# Mutating an antibody Fv against an MSP domain-containing protein from Thermoprotei

Target sequence: MGVPEISIERTRSGIRITNRSRDRVRIISVSLSYRYTVASTSSRSDQPYASRIGSEKSSLMRDLDPGSSIDIDFDLPEMLVSAEVVVERGKERHVVSRSFV

Starting heavy chain (HC) and light chain (LC), each numbered sequentially: VH: QVQLVQSGAEVKKPGSSVKVSCKASGGSDFLLIISWVRQAPGQGLEYLGWIFVNFGATKYNEKFKGRVTITADKSTSTAYMELSSLRSEDTAVYYCARPGDVNDSNYNPLAYWGQGTMVTVSS VL: DVVMTQSPLSLPVTLGQPASISCRSSQSLLDDNGITYLYWFQQRPGQSPRRLIYKGSNRSSGVPDRFSGSGSGTDFTLKISRVEAEDVGVYYCMQRFESPYTFGQGTKLEIK

Co-folded model of the target and the binder:
């Protein structure tokens, strides 16, 4: 049994995680990485803004039947870079990743 | 239990500024976005903007361009909304709101609201 | 800005009877992934708003099942199957499809 077919899709206001396999799975956690800008604190006047990478992880522990989805909404002004989902089927855990850049 | 507690009522003169605070507690800080909405007496709801608390990114309603500043202190999970150049039509109750818990099936924005802060602008 | 239009603006209802509130958007709130960015809020007299429905038809936690949301595209309905005294207040729809988020003008529900 290979990695469960899990899709991670960008929506207008976040991501949608869909169980495309034929088995019930459990979504253990989600990690999101994104780029955002802040005002620079440097005394250098030629760099008024800085670009940062932020990352947040949350435990979900939610069961997901075949064909079902979880939506995670956020209204970020910065571009979402990637998502990483830890999924469990039976006794095994797998990591499913999606890059959006 | 998720709570949003706002600072107390304010009476201001035209041309001044007001800064309203909103402290979030009891919920996950994952993707914590604090939104600000106002309601003039006897009127409907009007969206002002939001802040992504952990990283400081903001989005504003362009109607308030240059007059609204939203900030946050992530160490205390507190957001602030400052409205400058106050006019009598800015008299309203100002609300903050946040999304639901990520462990809750209704994780979506504006799930929990603060108690509101009345701001009265009069000469 | 997306304009949200509610009907009726005033809704007197007899206790125990159904109520229906309409909301229309000036553009579709449905995205390519089938997500509808329409939300319903209740504001009881003297209280902060309370979210009832998210994404068209999903009840928020703690909302009684007598409340339901339906519709798609530009036409949406909030229904209360049996109105109770605690349901008195103003109901708002809101779109989150594009910034700035905008609300309908409100529907005041009263017991007659």
């Amino acid at each position: 049994m290979g990695v469960p077919e899990i899709s991670i899709e960008r929506t207008r206001s976040g991501i949608r995680i869909t169980n495309r396999s034929r088995d019930r799975v459990r979504i253990i956690s989600v990690s999101l990485s994104y780029r955002y800008t802040v005002a620079s604190t440097s005394s250098r006047s030629d760099q008024p803004y800085a670009s940062r990478i932020g990352s947040e992880k949350s435990s979900l522990m939610r069961d997901l039947d075949p064909g079902s989805s979880i939506d995670i909404d956020f209204d970020l002004p910065e571009m979402l870079v990637s998502a990483e989902v830890v999924v469990e089927r039976g006794k095994e855990r797998h990591v499913v990743s999606r890059s959006f850049v | 239990q998720v709570q949003l507690v706002q600072s107390g009522a304010e009476v201001k003169k035209p041309g001044s500024s007001v800064k309203v605070s909103c402290k979030a507690s009891g919920g996950s800080d994952f993707l914590l976005i604090i939104s600000w909405v106002r309601q003039a007496p006897g009127q409907g709801l009007e969206y002002l903007g939001w802040i992504f608390v952990n990283f400081g990114a903001t989005k504003y309603n362009e109607k308030f361009k240059g007059r609204v500043t939203i900030t946050a202190d992530k160490s205390t999970s507190t957001a602030y909304m400052e409205l400058s150049s106050l006019r009598s039509e800015d008299t309203a109750v100002y609300y903050c709101a946040r999304p639901g818990d990520v462990n809750d099936s209704n994780y979506n924005p504006l799930a929990y609201w603060g108690q509101g802060t009345m701001v009265t602008v009069s000469s | 800005d997306v304009v949200m239009t509610q009907s009726p603006l005033s809704l007197p209802v007899t206790l125990g009877q159904p109520a229906s509130i309409s909301c229309r958007s000036s553009q579709s709130l449905l995205d390519d992934n089938g997500i509808t960015y329409l939300y319903w809020f209740q504001q009881r007299p003297g209280q902060s708003p309370r979210r009832l429905i998210y994404k068209g038809s999903n009840r928020s936690s703690g909302v009684p099942d007598r409340f339901s949301g339906s519709g798609s595209g530009t036409d949406f309905t909030l229904k209360i199957s049996r109105v109770e005294a605690e349901d008195v207040g103003v109901y708002y729809c809101m779109q989150r499809f594009e910034s700035p988020y905008t609300f309908g003008q409100g529907t005041k529900l009263e017991i007659k």

All structures and binding effects described here were computed, not measured.

## HC F52D + LC F97Y

With HC F52D + LC F97Y, predicted association with the target deteriorated sharply. HC Phe52 in CDR-H2 had rested against target Tyr34 and Leu76, and LC Phe97 in CDR-L3 against target Arg12. The candidate could not be placed reliably. A charge in that hydrophobic patch was plausibly costly, but neither mutation was tested alone.

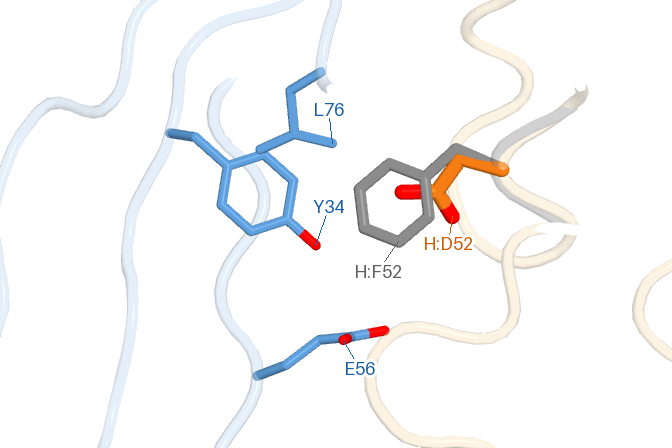
HC F52D overlaid on the earlier pose, with the old side chain gray, the new one orange, and target Tyr34, Glu56 and Leu76 blue. Each close-up shows one of several predicted models, with close polar atoms joined by dashes; the description keeps to bonds found in a majority of the models.

## LC R96E + LC Y101A

Modelled binding went far down with LC R96E + LC Y101A. In CDR-L3, Arg96 had formed salt bridges with target Asp73 and Asp75, and Tyr101 had hydrogen-bonded to the latter. No dependable pose emerged. Glutamate probably repelled the aspartates, while alanine could not supply the hydrogen bond.

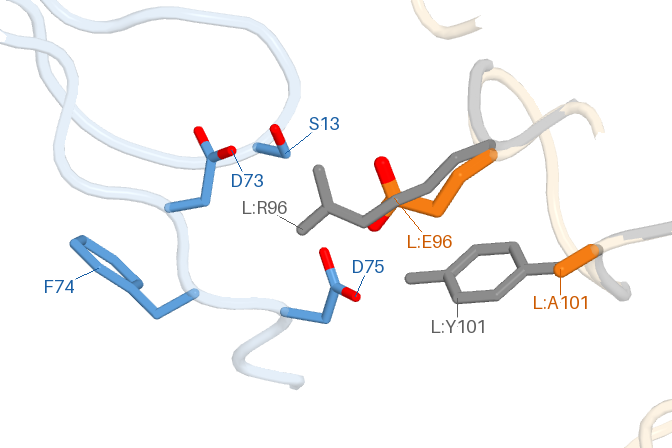
LC R96E + LC Y101A overlaid on the earlier pose, near target Asp73 and Asp75.

## HC D104E

The HC D104E candidate was expected to bind much as the working design did, so the starting sequence stayed. This CDR-H3 position had no stable target contact, and the longer glutamate only grazed target Arg62.

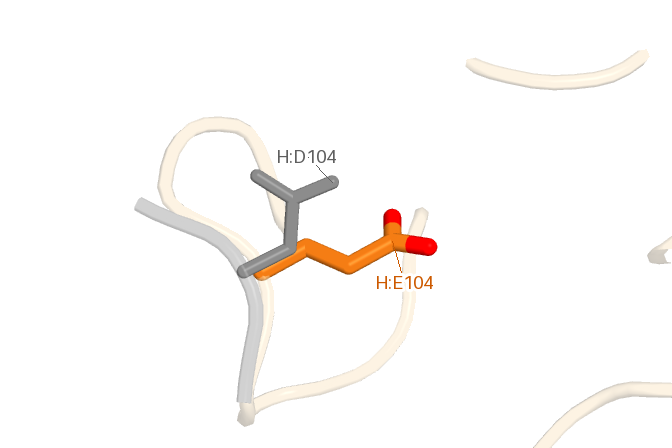
HC D104E, with no target residue close enough to draw.

## HC S105D

The computed effect of HC S105D was improved engagement, and this candidate became the working design. Neither residue contacted the target steadily. However, neighboring HC Asn106 gained hydrogen bonds to target Arg62 and the Asp73 backbone, so aspartate may have acted indirectly by settling CDR-H3.

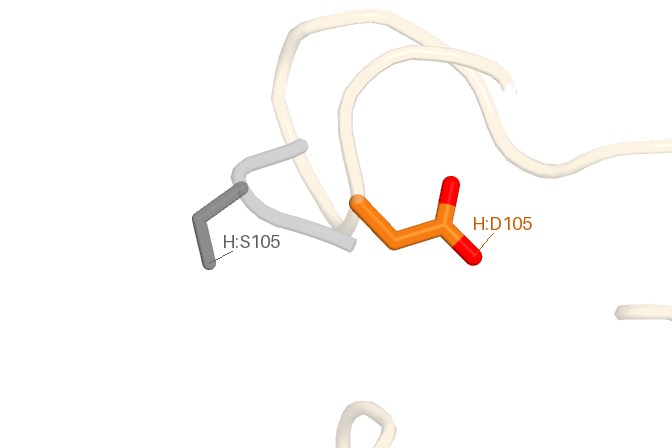
HC S105D, with the old binder overlaid on the new pose and no target residue within drawing range.

## HC N108S + LC S99R

With HC N108S + LC S99R, predicted association improved, and both mutations were carried forward. HC Ser108 kept the asparagine's hydrogen bond to target Asp73. In CDR-L3, where Ser99 had lacked a steady partner, arginine formed a salt bridge with target Glu78 and a hydrogen bond to the Asp75 backbone. A cation suited this acidic stretch, although its contribution was not isolated.

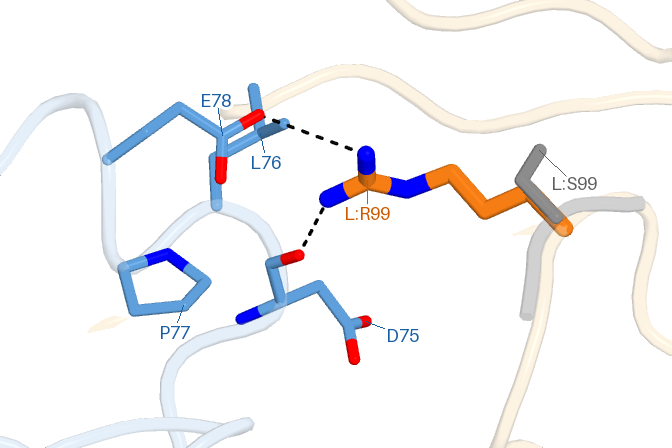
LC S99R beside target Asp75 through Glu78.

## HC N106K

Computed binding went down with HC N106K. The CDR-H3 asparagine had hydrogen-bonded to target Arg62 and the backbones of Asp71 and Asp73, whereas lysine merely brushed those aspartates. Hydrogen-bond geometry apparently mattered more here than added positive charge.

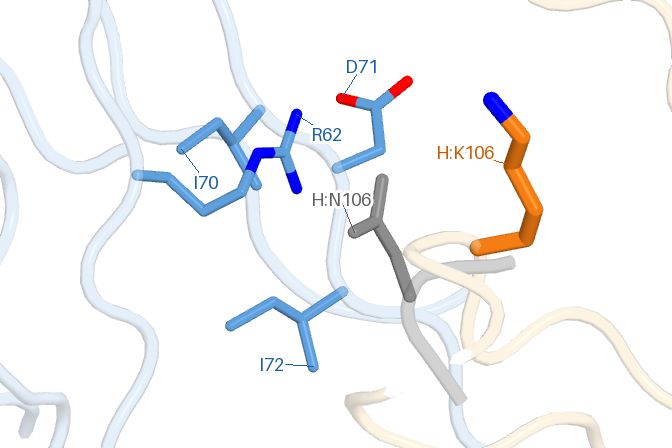
HC N106K near target Arg62 and Asp71.

## LC R96Y

The LC R96Y candidate was predicted to bind far less avidly than the working design. Tyrosine lay against target Asp75 and hydrogen-bonded to it, but the salt bridges to Asp73 and Asp75 were gone. A neutral donor seemed a poor substitute for a cation.

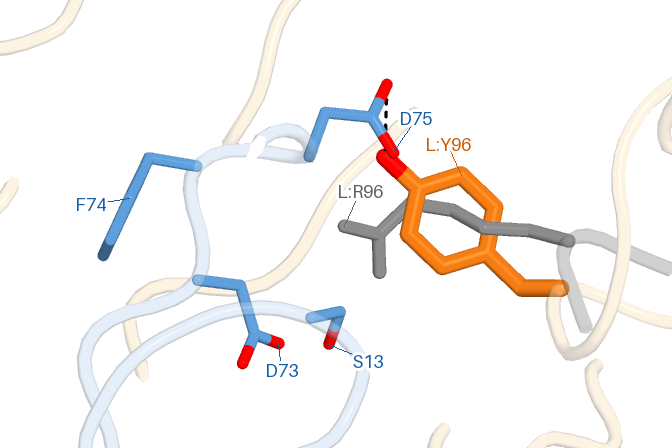
LC R96Y near target Ser13, Asp73 and Asp75.

## HC F30Y + HC P109N

Together, HC F30Y + HC P109N greatly reduced modelled engagement. In CDR-H1, Tyr30 kept the phenylalanine's contacts with target Glu56, Lys57 and Ser58 but lost hydrophobic Val30 and Leu32. In CDR-H3, Asn109 traded proline's contact with target Asp73 for a hydrogen bond to Asp75. HC Asn106 and Tyr107 also lost hydrogen bonds, perhaps because proline had braced the loop.

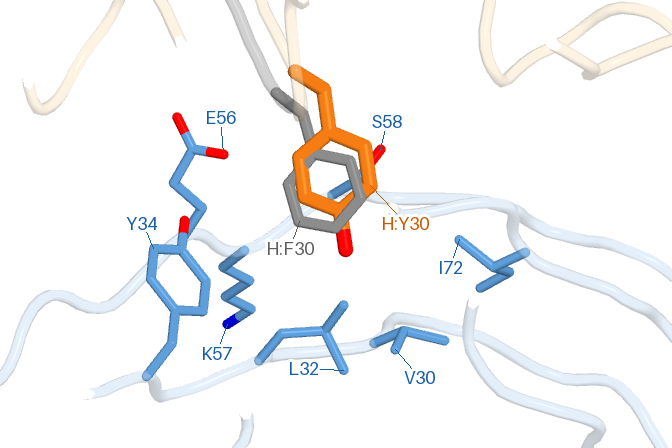
HC F30Y among target Val30, Leu32 and Glu56 through Ser58.

## HC I33S + HC G56L

With HC I33S + HC G56L, predicted association held, and the working design was retained. Ile33 in CDR-H1 had only skimmed target Asp75, and serine found no lasting contact. Position 56 in CDR-H2 had no steady partner either way, so little seemed at stake.

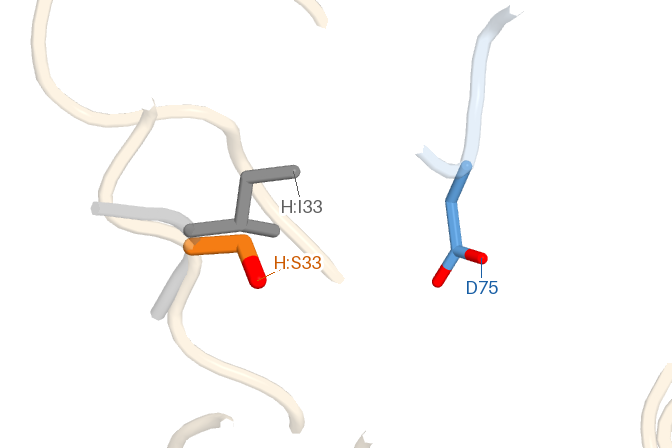
HC I33S beside target Asp75.

## HC A57W

Modelled binding fell with HC A57W. The CDR-H2 alanine had touched target Met79, and tryptophan also reached Tyr34, Tyr36 and Leu76. HC Phe52 lost its own contact with that methionine, which might reflect crowding, but the contacts did not clearly explain the decline.

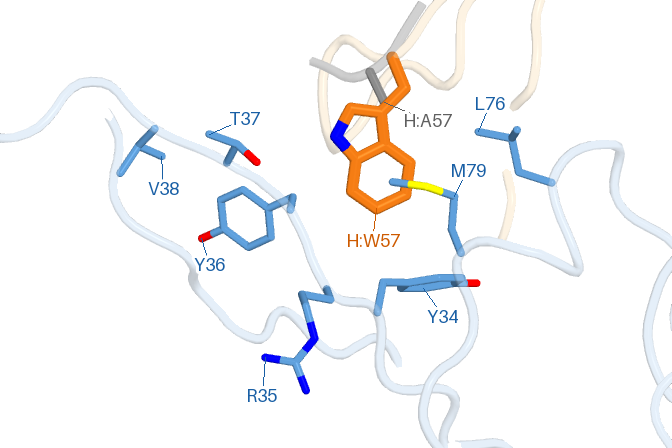
HC A57W near target Tyr34, Tyr36, Leu76 and Met79.

## HC N106H + LC R96L

The HC N106H + LC R96L candidate was expected to bind much more weakly than the working design. Neither new residue held a stable target contact. The hydrogen bonds of HC Asn106 and the salt bridges of LC Arg96 vanished together, so the cost could not be apportioned.

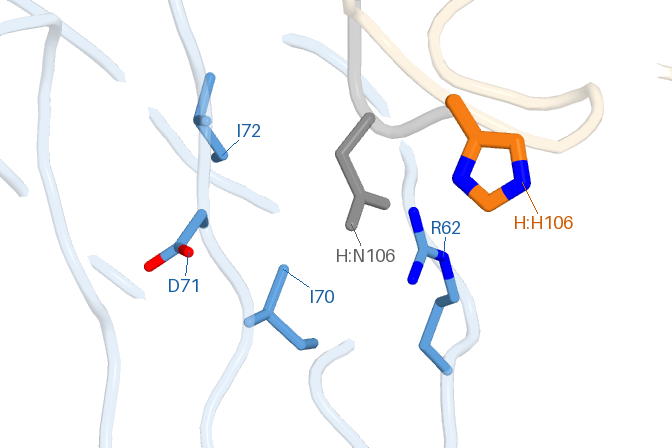
HC N106H near target Arg62 and Asp71.

## HC F30Y + LC D31T

The computed effect of HC F30Y + LC D31T was a large loss of engagement. HC Tyr30 again missed target Val30 and Leu32. In CDR-L1, Thr31 settled against target Arg12, which aspartate had only grazed, although removing a negative charge near that arginine may have carried its own cost.

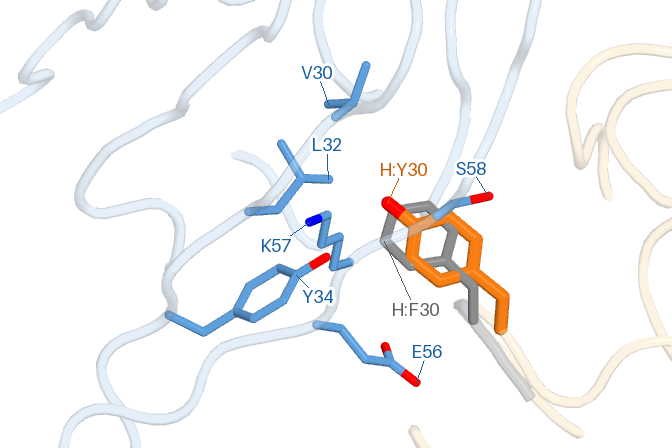
HC F30Y in the paired candidate, with target Val30, Leu32 and Glu56.

## HC F30Y

With HC F30Y alone, predicted association deteriorated. Its contacts with target Val30 and Leu32 disappeared, and HC Leu31 also parted from that leucine. The added hydroxyl probably suited this hydrophobic patch poorly. The decline was smaller than in either pairing, suggesting that the partner mutations had also contributed.

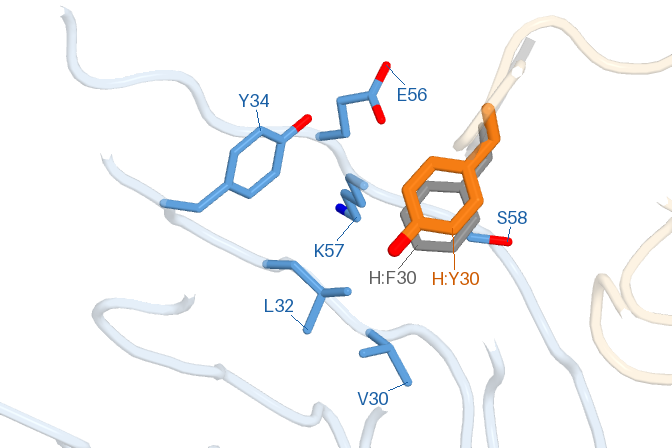
HC F30Y alone, with target Val30, Leu32 and Glu56.

## LC R96K

Modelled binding stayed put with LC R96K, and arginine was retained. Lysine hydrogen-bonded to target Ser13 and leaned on Asp75, without the earlier salt bridges. Given the tyrosine result, positive charge near the aspartates appeared more important than exact pairing.

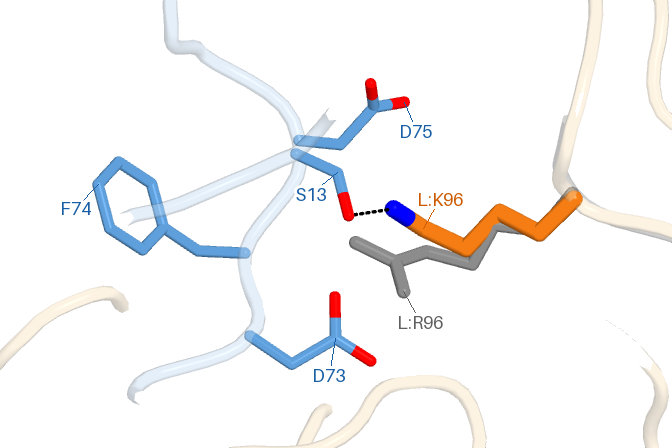
LC R96K near target Ser13, Asp73 and Asp75.

## HC Y107N

The HC Y107N candidate was predicted to bind more avidly and became the working design. Tyrosine had touched target Ile72 and hydrogen-bonded to Ser58, whereas asparagine bonded to the Asp73 backbone. HC Val102 now reached target Ile72, and HC Asn103 bonded to the target Ser59 backbone. The smaller residue may have let CDR-H3 fit more closely along the strands.

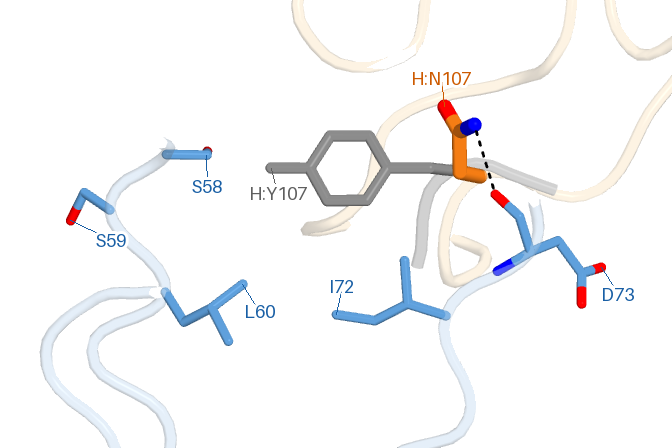
HC Y107N near target Ser58, Ile72 and Asp73.

## HC D29T + HC A57Q

Computed engagement improved with HC D29T + HC A57Q, and both entered the working design. Position 29 in CDR-H1 only brushed target Glu56, before and after. HC Gln57 kept the contact with target Met79, added Tyr36 and hydrogen-bonded to the Thr37 backbone. Glutamine made the more visible change, but neither mutation was tried alone.

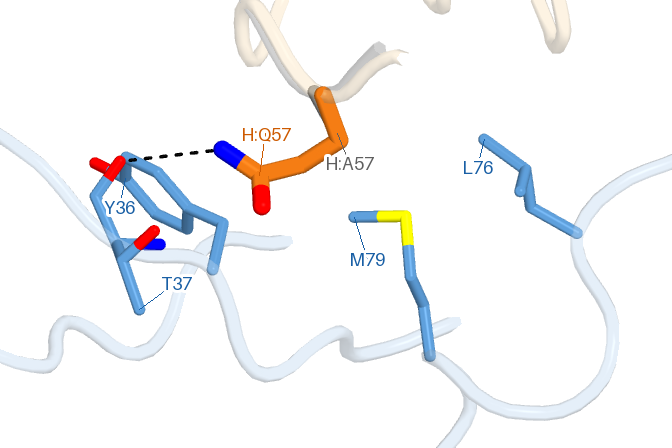
HC A57Q beside target Tyr36, Thr37 and Met79.

## HC F30S + LC Y101F

With HC F30S + LC Y101F, modelled association weakened. HC Ser30 replaced broad aromatic packing with a hydrogen bond to target Ser58. LC Phe101, lacking the hydroxyl, lost the hydrogen bond to target Asp75 and scarcely reached it. Either loss could have contributed.

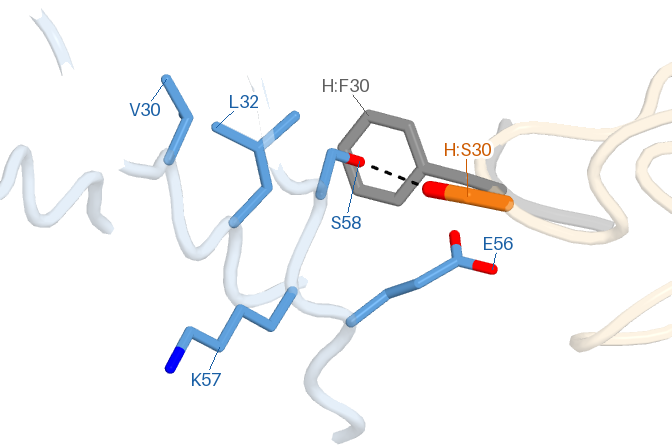
HC F30S near target Val30, Leu32 and Ser58.

## HC Q57V

Predicted binding stayed about level with HC Q57V, and glutamine was kept. Valine still touched target Met79 but gave up Tyr36 and the Thr37 hydrogen bond, which suggested that those additions were dispensable.

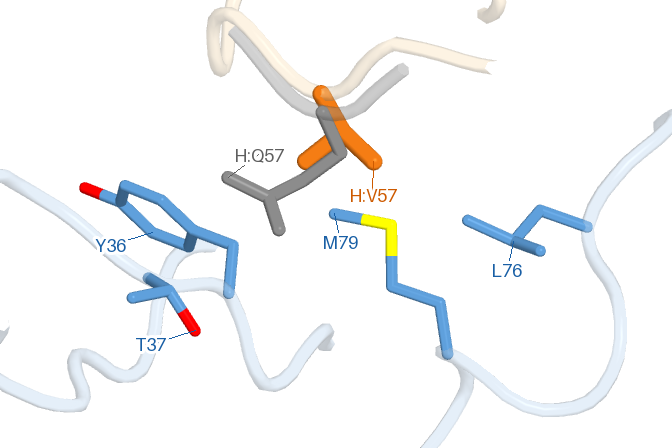
HC Q57V beside target Tyr36, Thr37 and Met79.

## The final design

The best design carried HC D29T + A57Q + S105D + Y107N + N108S and LC S99R, and it was predicted to bind far better than the start.

Final sequence: VH: QVQLVQSGAEVKKPGSSVKVSCKASGGSTFLLIISWVRQAPGQGLEYLGWIFVNFGQTKYNEKFKGRVTITADKSTSTAYMELSSLRSEDTAVYYCARPGDVNDDNNSPLAYWGQGTMVTVSS VL: DVVMTQSPLSLPVTLGQPASISCRSSQSLLDDNGITYLYWFQQRPGQSPRRLIYKGSNRSSGVPDRFSGSGSGTDFTLKISRVEAEDVGVYYCMQRFERPYTFGQGTKLEIK

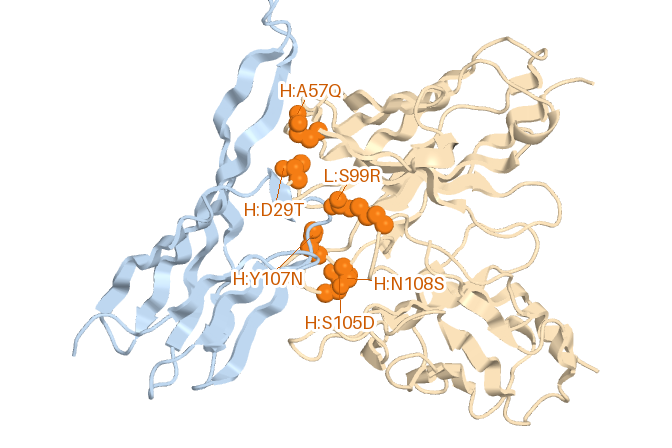
The whole final complex, with the target pale blue, the binder pale orange and the mutated side chains as orange spheres.

## What this target wants from a binder

The predictions favored positive charge facing the target's acidic Asp73, Asp75 and Glu78: arginine or lysine at LC 96 and, on evidence from paired mutations, arginine at LC 99 and tyrosine at LC 101. They also favored phenylalanine at HC 30, against target Val30 and Leu32, and probably at HC 52, beside target Tyr34.

In CDR-H3, they preferred compact polar residues: asparagine at HC 106 and 107 for bonding to the target backbone, with aspartate at HC 105 apparently helping indirectly. Glutamine and valine served about equally at HC 57.

The changes to avoid, by these predictions, were removing the positive charge at LC 96, adding polarity at HC 30, replacing HC Asn106 with a larger residue, and placing bulky tryptophan at HC 57, even though it touched more of the target.